The target was SdhE, an FAD assembly factor from Pseudomonadota, and the binder was a nanobody (VHH). The site was a largely helical surface with hydrophobic, polar and charged side chains.

Target sequence: MDNQLLLKKILYRSKYRGCKETDFLLGNFFTNHAQDLEQYDLELCEDFLNEDDMMIYDWIVTKDDFPKKYQKIILAIRNFHDINR

Starting nanobody: QVQLVESGGGLVQAGGSLKVSCAASGRTIDAFQMAWFRQAPGKEREFVSGISIFGSTHYADSVKGRFTISRDNTKNTVSLQMDSLKPEDTAVYYCAADNGRSNTISPPEVYDYWGQGTQVTVSS

Numbering ran sequentially along each chain, without an antibody scheme. All structures and changes in binding were computed, not measured. Each step made one substitution in the parent, the best design up to that point.

With glycine in place of Ser56 in CDR2, predicted affinity stayed about level with the parent's. Serine had hydrogen-bonded to target Asp36 and Gln39, and glycine reached both through its backbone, suggesting that the hydroxyl was dispensable. Ser56 was retained.

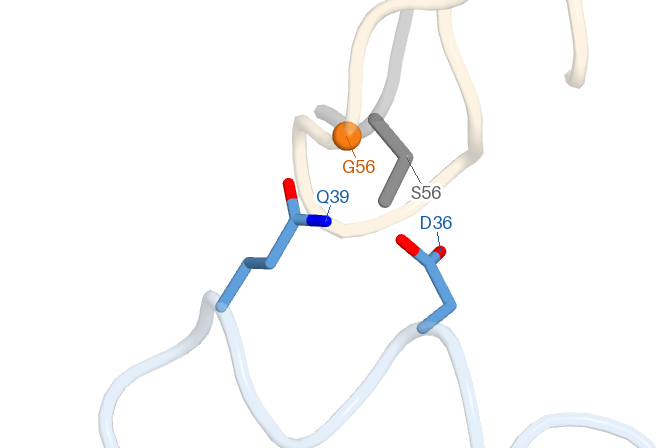
Glycine in place of Ser56 beside target Asp36 and Gln39, with the old side chain gray, the new one orange and target residues blue. Here and below, any dashes link polar atoms that lie close in one sampled model; some don't hold up in repeat predictions, and the text doesn't count them.

Carrying glutamine in place of Ile53 in CDR2, the binder was predicted to be greatly impaired in binding. Isoleucine had rested against target His33, with a backbone hydrogen bond to Lys72. The variant could not be placed reliably, perhaps because a longer, polar side chain suited this spot poorly. It was discarded.

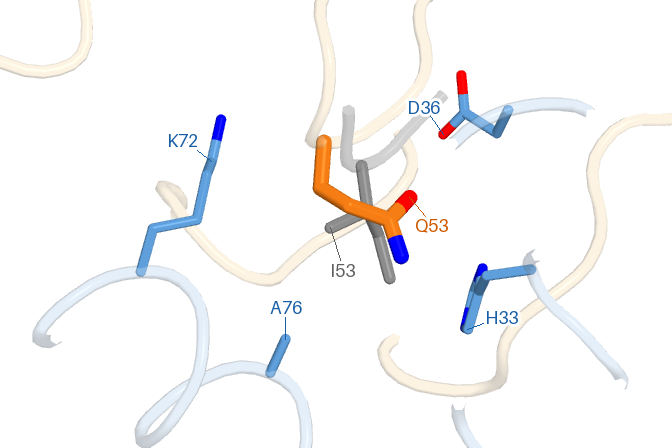
Glutamine in place of Ile53, overlaid on the parent's pose, with target His33, Asp36, Lys72 and Ala76.

The variant with tyrosine in place of Phe54 in CDR2 was modelled as a far weaker binder than the parent. Phenylalanine had nestled among target Phe29, His33, Asp36, Leu37, Tyr40 and Lys72, and tyrosine yielded no dependable complex. This partly hydrophobic pocket may have had neither room nor a partner for the added hydroxyl. Phe54 stayed.

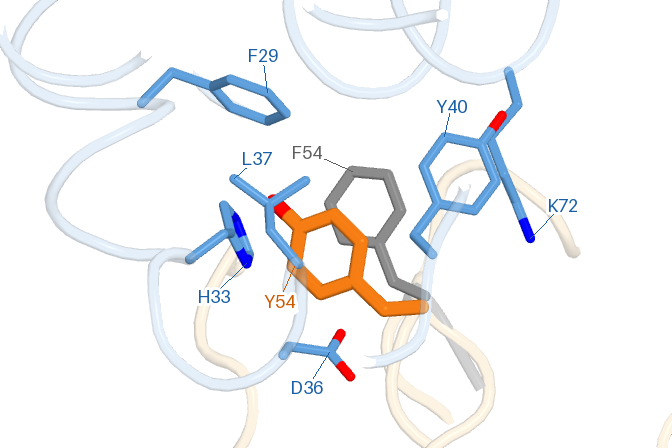
Tyrosine in place of Phe54, overlaid on the parent's pose, with target Phe29, His33, Asp36, Leu37, Tyr40 and Lys72.

Tyrosine in place of Phe32 in CDR1 left predicted affinity near the parent's. Either ring lay against target Asn79, and a new hydrogen bond from binder Arg101 to the target's Phe80 backbone brought no evident benefit. The substitution was not kept.

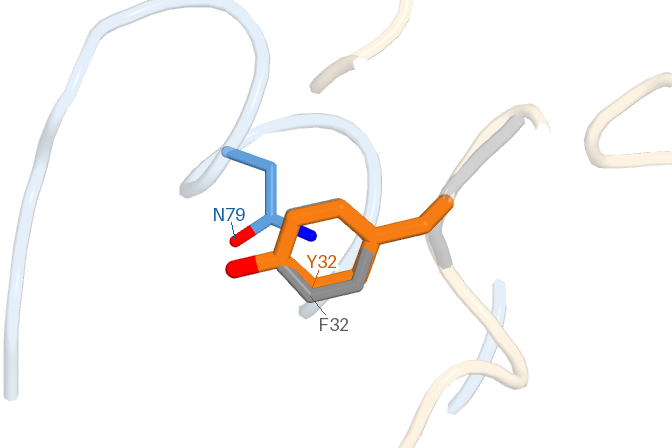
Tyrosine in place of Phe32, with target Asn79.

With leucine in place of Arg101 in CDR3, the binder was severely impaired in modelled binding. Arginine had both leaned on target Phe80 and formed a salt bridge with Asp82. Leucine, shorter and uncharged, could supply no such polar interaction, which may explain why its binding mode was uncertain. Arg101 remained.

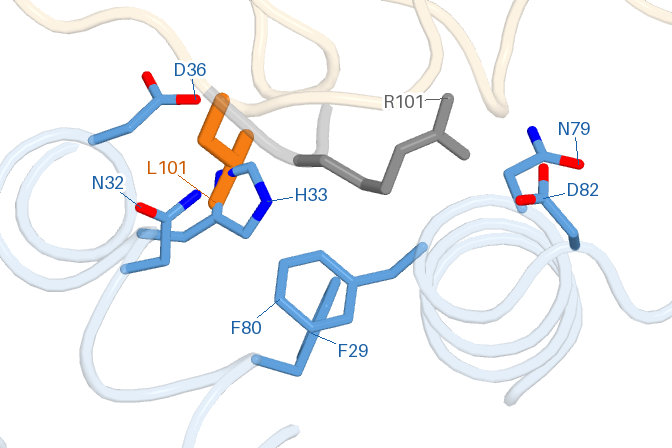
Leucine in place of Arg101, overlaid on the parent's pose, with target Phe29, Asn32, His33, Asp36, Asn79, Phe80 and Asp82.

Set against the parent, the variant with asparagine in place of Phe54 was a much weaker predicted binder. No convincing arrangement emerged, probably because a small amide could not fill the ring's pocket. Together with the tyrosine result, this suggested that both size and nonpolar character mattered, and phenylalanine was kept.

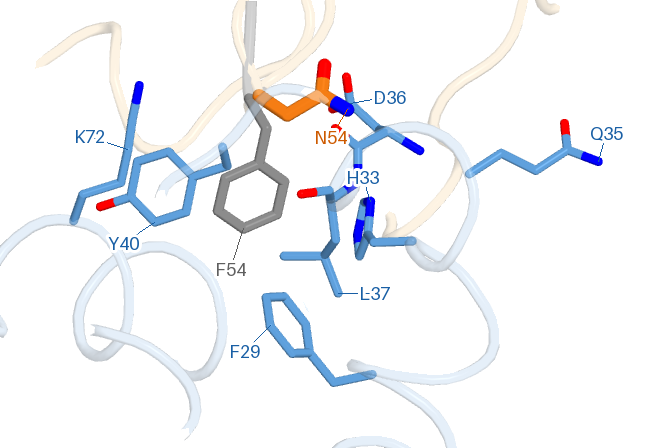
Asparagine in place of Phe54, overlaid on the parent's pose, with target Phe29, His33, Gln35, Asp36, Leu37, Tyr40 and Lys72.

Tryptophan in place of Gly100 in CDR3 sent predicted affinity far below the parent's. The glycine backbone had hydrogen-bonded to target Asn32 and His33, a close approach that presumably left no space for an indole. The variant had no trustworthy placement and was dropped.

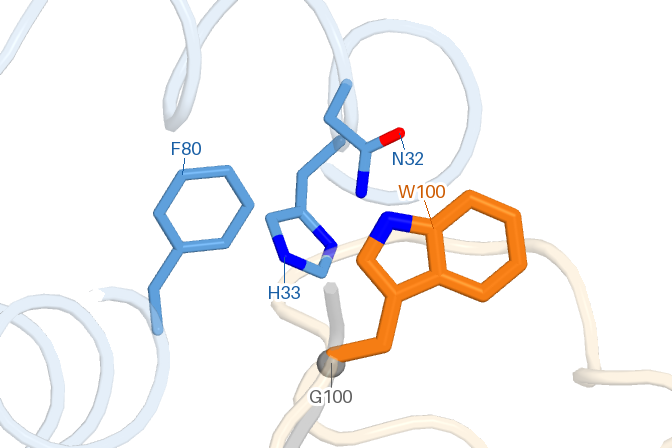
Tryptophan in place of Gly100, overlaid on the parent's pose, with target Asn32, His33 and Phe80.

Carrying asparagine in place of Asp98 in CDR3, the binder was improved in predicted binding. Neither residue touched the target consistently. Binder Arg101 gained a hydrogen bond to the target's Phe80 backbone, while binder Ser56 lost its bond to Gln39. That Arg101 bond had appeared earlier without benefit, so the contacts did not explain the gain; removing a negative charge may have helped indirectly. This variant became the parent.

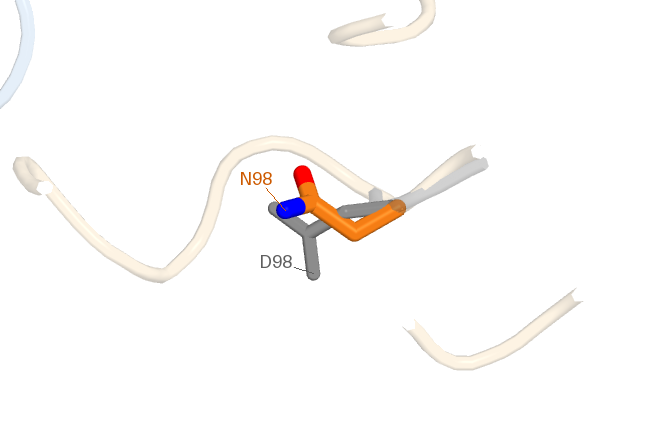
Asparagine in place of Asp98, with no target residue close enough to be drawn.

The variant with leucine in place of Ser102 in CDR3 was computed to be a weaker binder than its parent. Serine had only grazed target Asn32, and leucine found no lasting contact. Binder Gly100 lost its backbone bond to Asn32, while binder Gly55 gained one to Asp36. The added hydrophobic bulk may have disturbed the loop without offering anything in return, and it was not adopted.

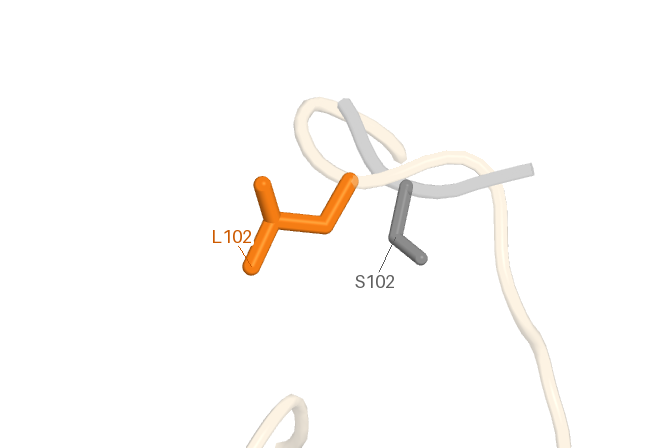
Leucine in place of Ser102, with no target residue close enough to be drawn.

With leucine in place of Asn103 in CDR3, predicted affinity sank below the parent's. Leucine settled against target Asn32, which asparagine had merely brushed, but a nonpolar group was probably a poor partner for that amide. Asn103 was retained.

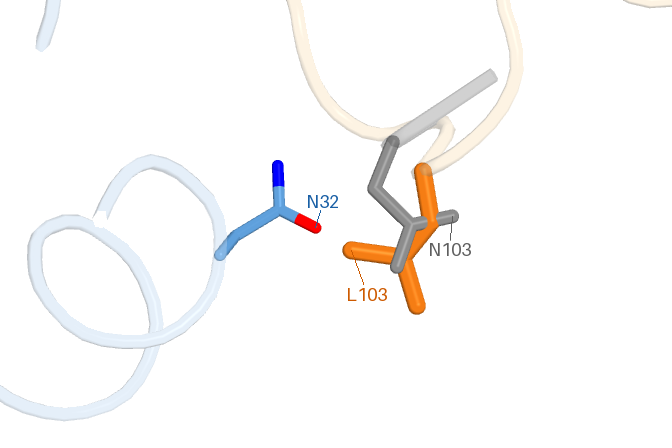
Leucine in place of Asn103, with target Asn32.

Bearing arginine in place of Gly55 in CDR2, the binder was sharply impaired in computed binding. Glycine had made only marginal contact with target Asp36, and although arginine offered a complementary charge, no reliable complex formed in the model. The loop may have needed glycine's small size or backbone freedom. Gly55 stayed.

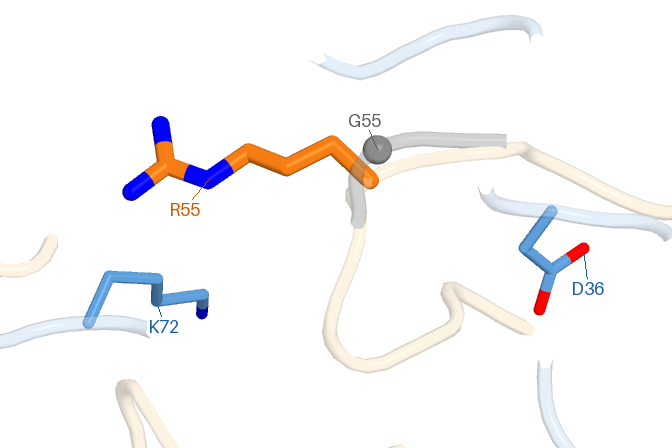
Arginine in place of Gly55, with target Asp36 and Lys72.

The variant with lysine in place of Ser52 in CDR2 was a far stronger predicted binder than the parent. Serine had hydrogen-bonded to target Asp36, whereas lysine lay against it. A positive charge beside this acid was plausibly favorable, although no salt bridge was seen. Binder Gly55 gained a backbone bond to Asp36, and Arg101 bonded to the target's Asn79 backbone. Binder Ile53 lost its packing with His33, and Gly100 its bond to Asn32. Lys52 joined Asn98 in the new parent.

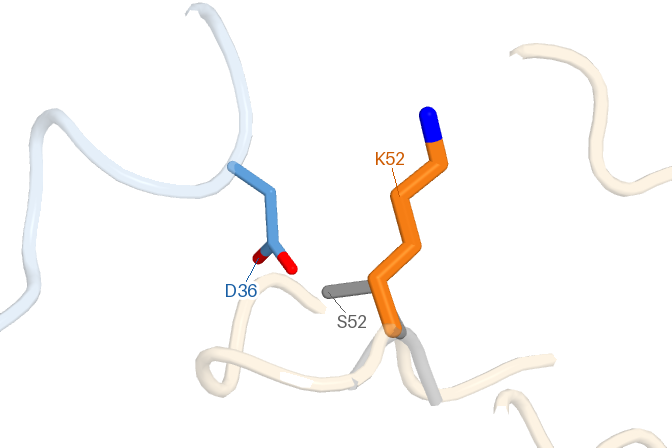
Lysine in place of Ser52, with target Asp36.

Asparagine in place of Gln33 in CDR1 kept predicted affinity roughly at the parent's level. Neither amide engaged the target steadily. Binder Lys52 gained a salt bridge with target Asp36, and binder Phe32 and Ile53 gained packing with Asn79 and Lys72, respectively. However, binder residues 53 to 55 lost their backbone bonds to Asp36, so the changes may have cancelled out. The parent stood.

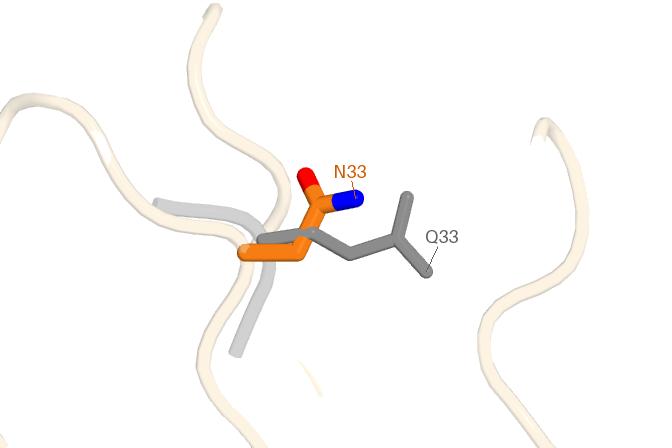
Asparagine in place of Gln33, with no target residue close enough to be drawn.

Carrying asparagine in place of Phe54, now alongside Lys52 and Asn98, the binder was greatly impaired in predicted binding. Its position on the target was again unresolved. The earlier gains apparently could not compensate for losing the ring from its pocket, and Phe54 remained.

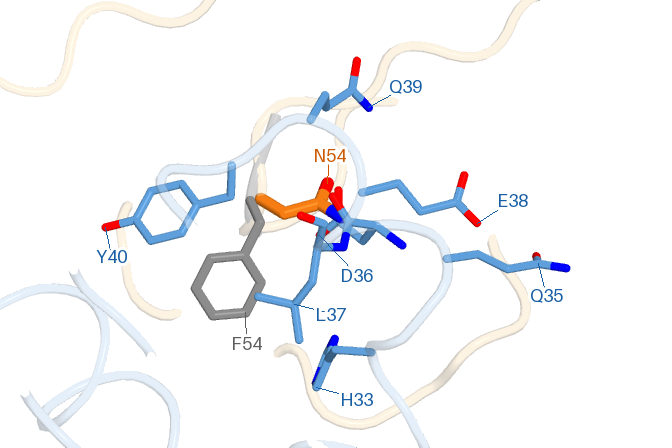
Asparagine in place of Phe54, overlaid on the parent's pose, with target His33, Gln35, Asp36, Leu37, Glu38, Gln39 and Tyr40.

Set against the parent, the variant with lysine in place of Phe32 was modelled as a stronger binder. Both residues only skimmed target Asn79, and binder Arg27 lost its hydrogen bond to that residue, so direct contacts did not account for the gain. Since tyrosine had made little difference here, the added charge may have contributed. This variant became the parent.

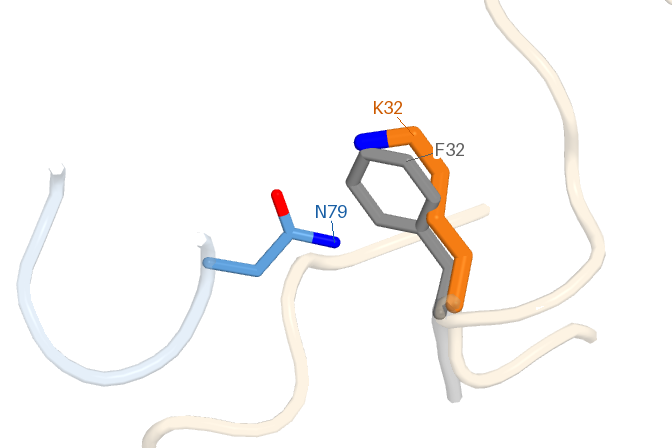
Lysine in place of Phe32, with target Asn79.

With valine in place of Ile53, predicted affinity stayed close to the parent's. Valine preserved the backbone bonds to target Asp36 and Lys72, but rested on His33 instead of Lys72 and Ala76. Given the glutamine result, the position seemed to prefer a branched, nonpolar side chain. Ile53 was kept.

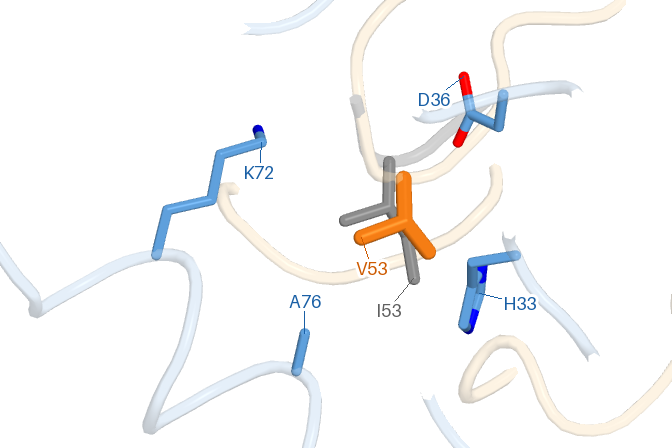
Valine in place of Ile53, with target His33, Asp36, Lys72 and Ala76.

The best design overall carried Lys32, Lys52 and Asn98. It was predicted to bind far better than the starting nanobody, with a confidently modelled interface.

Final nanobody: QVQLVESGGGLVQAGGSLKVSCAASGRTIDAKQMAWFRQAPGKEREFVSGIKIFGSTHYADSVKGRFTISRDNTKNTVSLQMDSLKPEDTAVYYCAANNGRSNTISPPEVYDYWGQGTQVTVSS

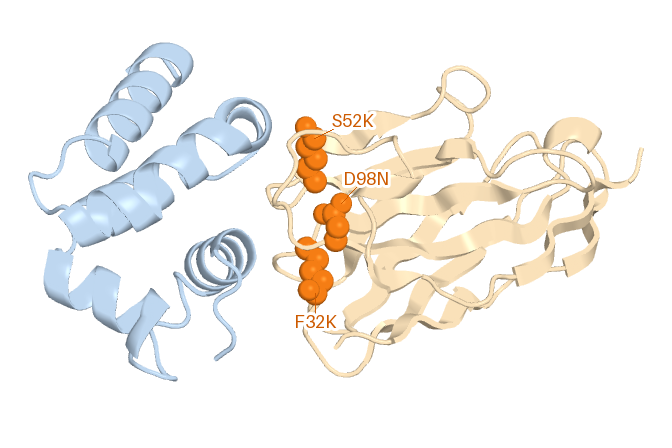
The final complex, with the target pale blue, the binder pale orange and side chains that differ from the start shown as orange spheres.

The predictions favored an interface centered on CDR2, with phenylalanine at binder position 54 filling the pocket around target Phe29, Leu37 and Tyr40, and isoleucine or valine at 53. Target Asp36 was best served by lysine at 52 and backbone hydrogen bonds from positions 53 to 56. Glycine was preferred at 55 and 100, and arginine at 101 against target Phe80. Binder Asp30, paired with target Lys72, and Ala31, against Leu75 and Ala76, also contributed contacts but were never varied.

All three retained substitutions made the binder more positive, two of them with little or no direct contact, though arginine at 55 showed that placement mattered. The predictions disfavored bulk at either glycine, the polar replacements tried at 53 and 54, and leucine at 101, 102 or 103.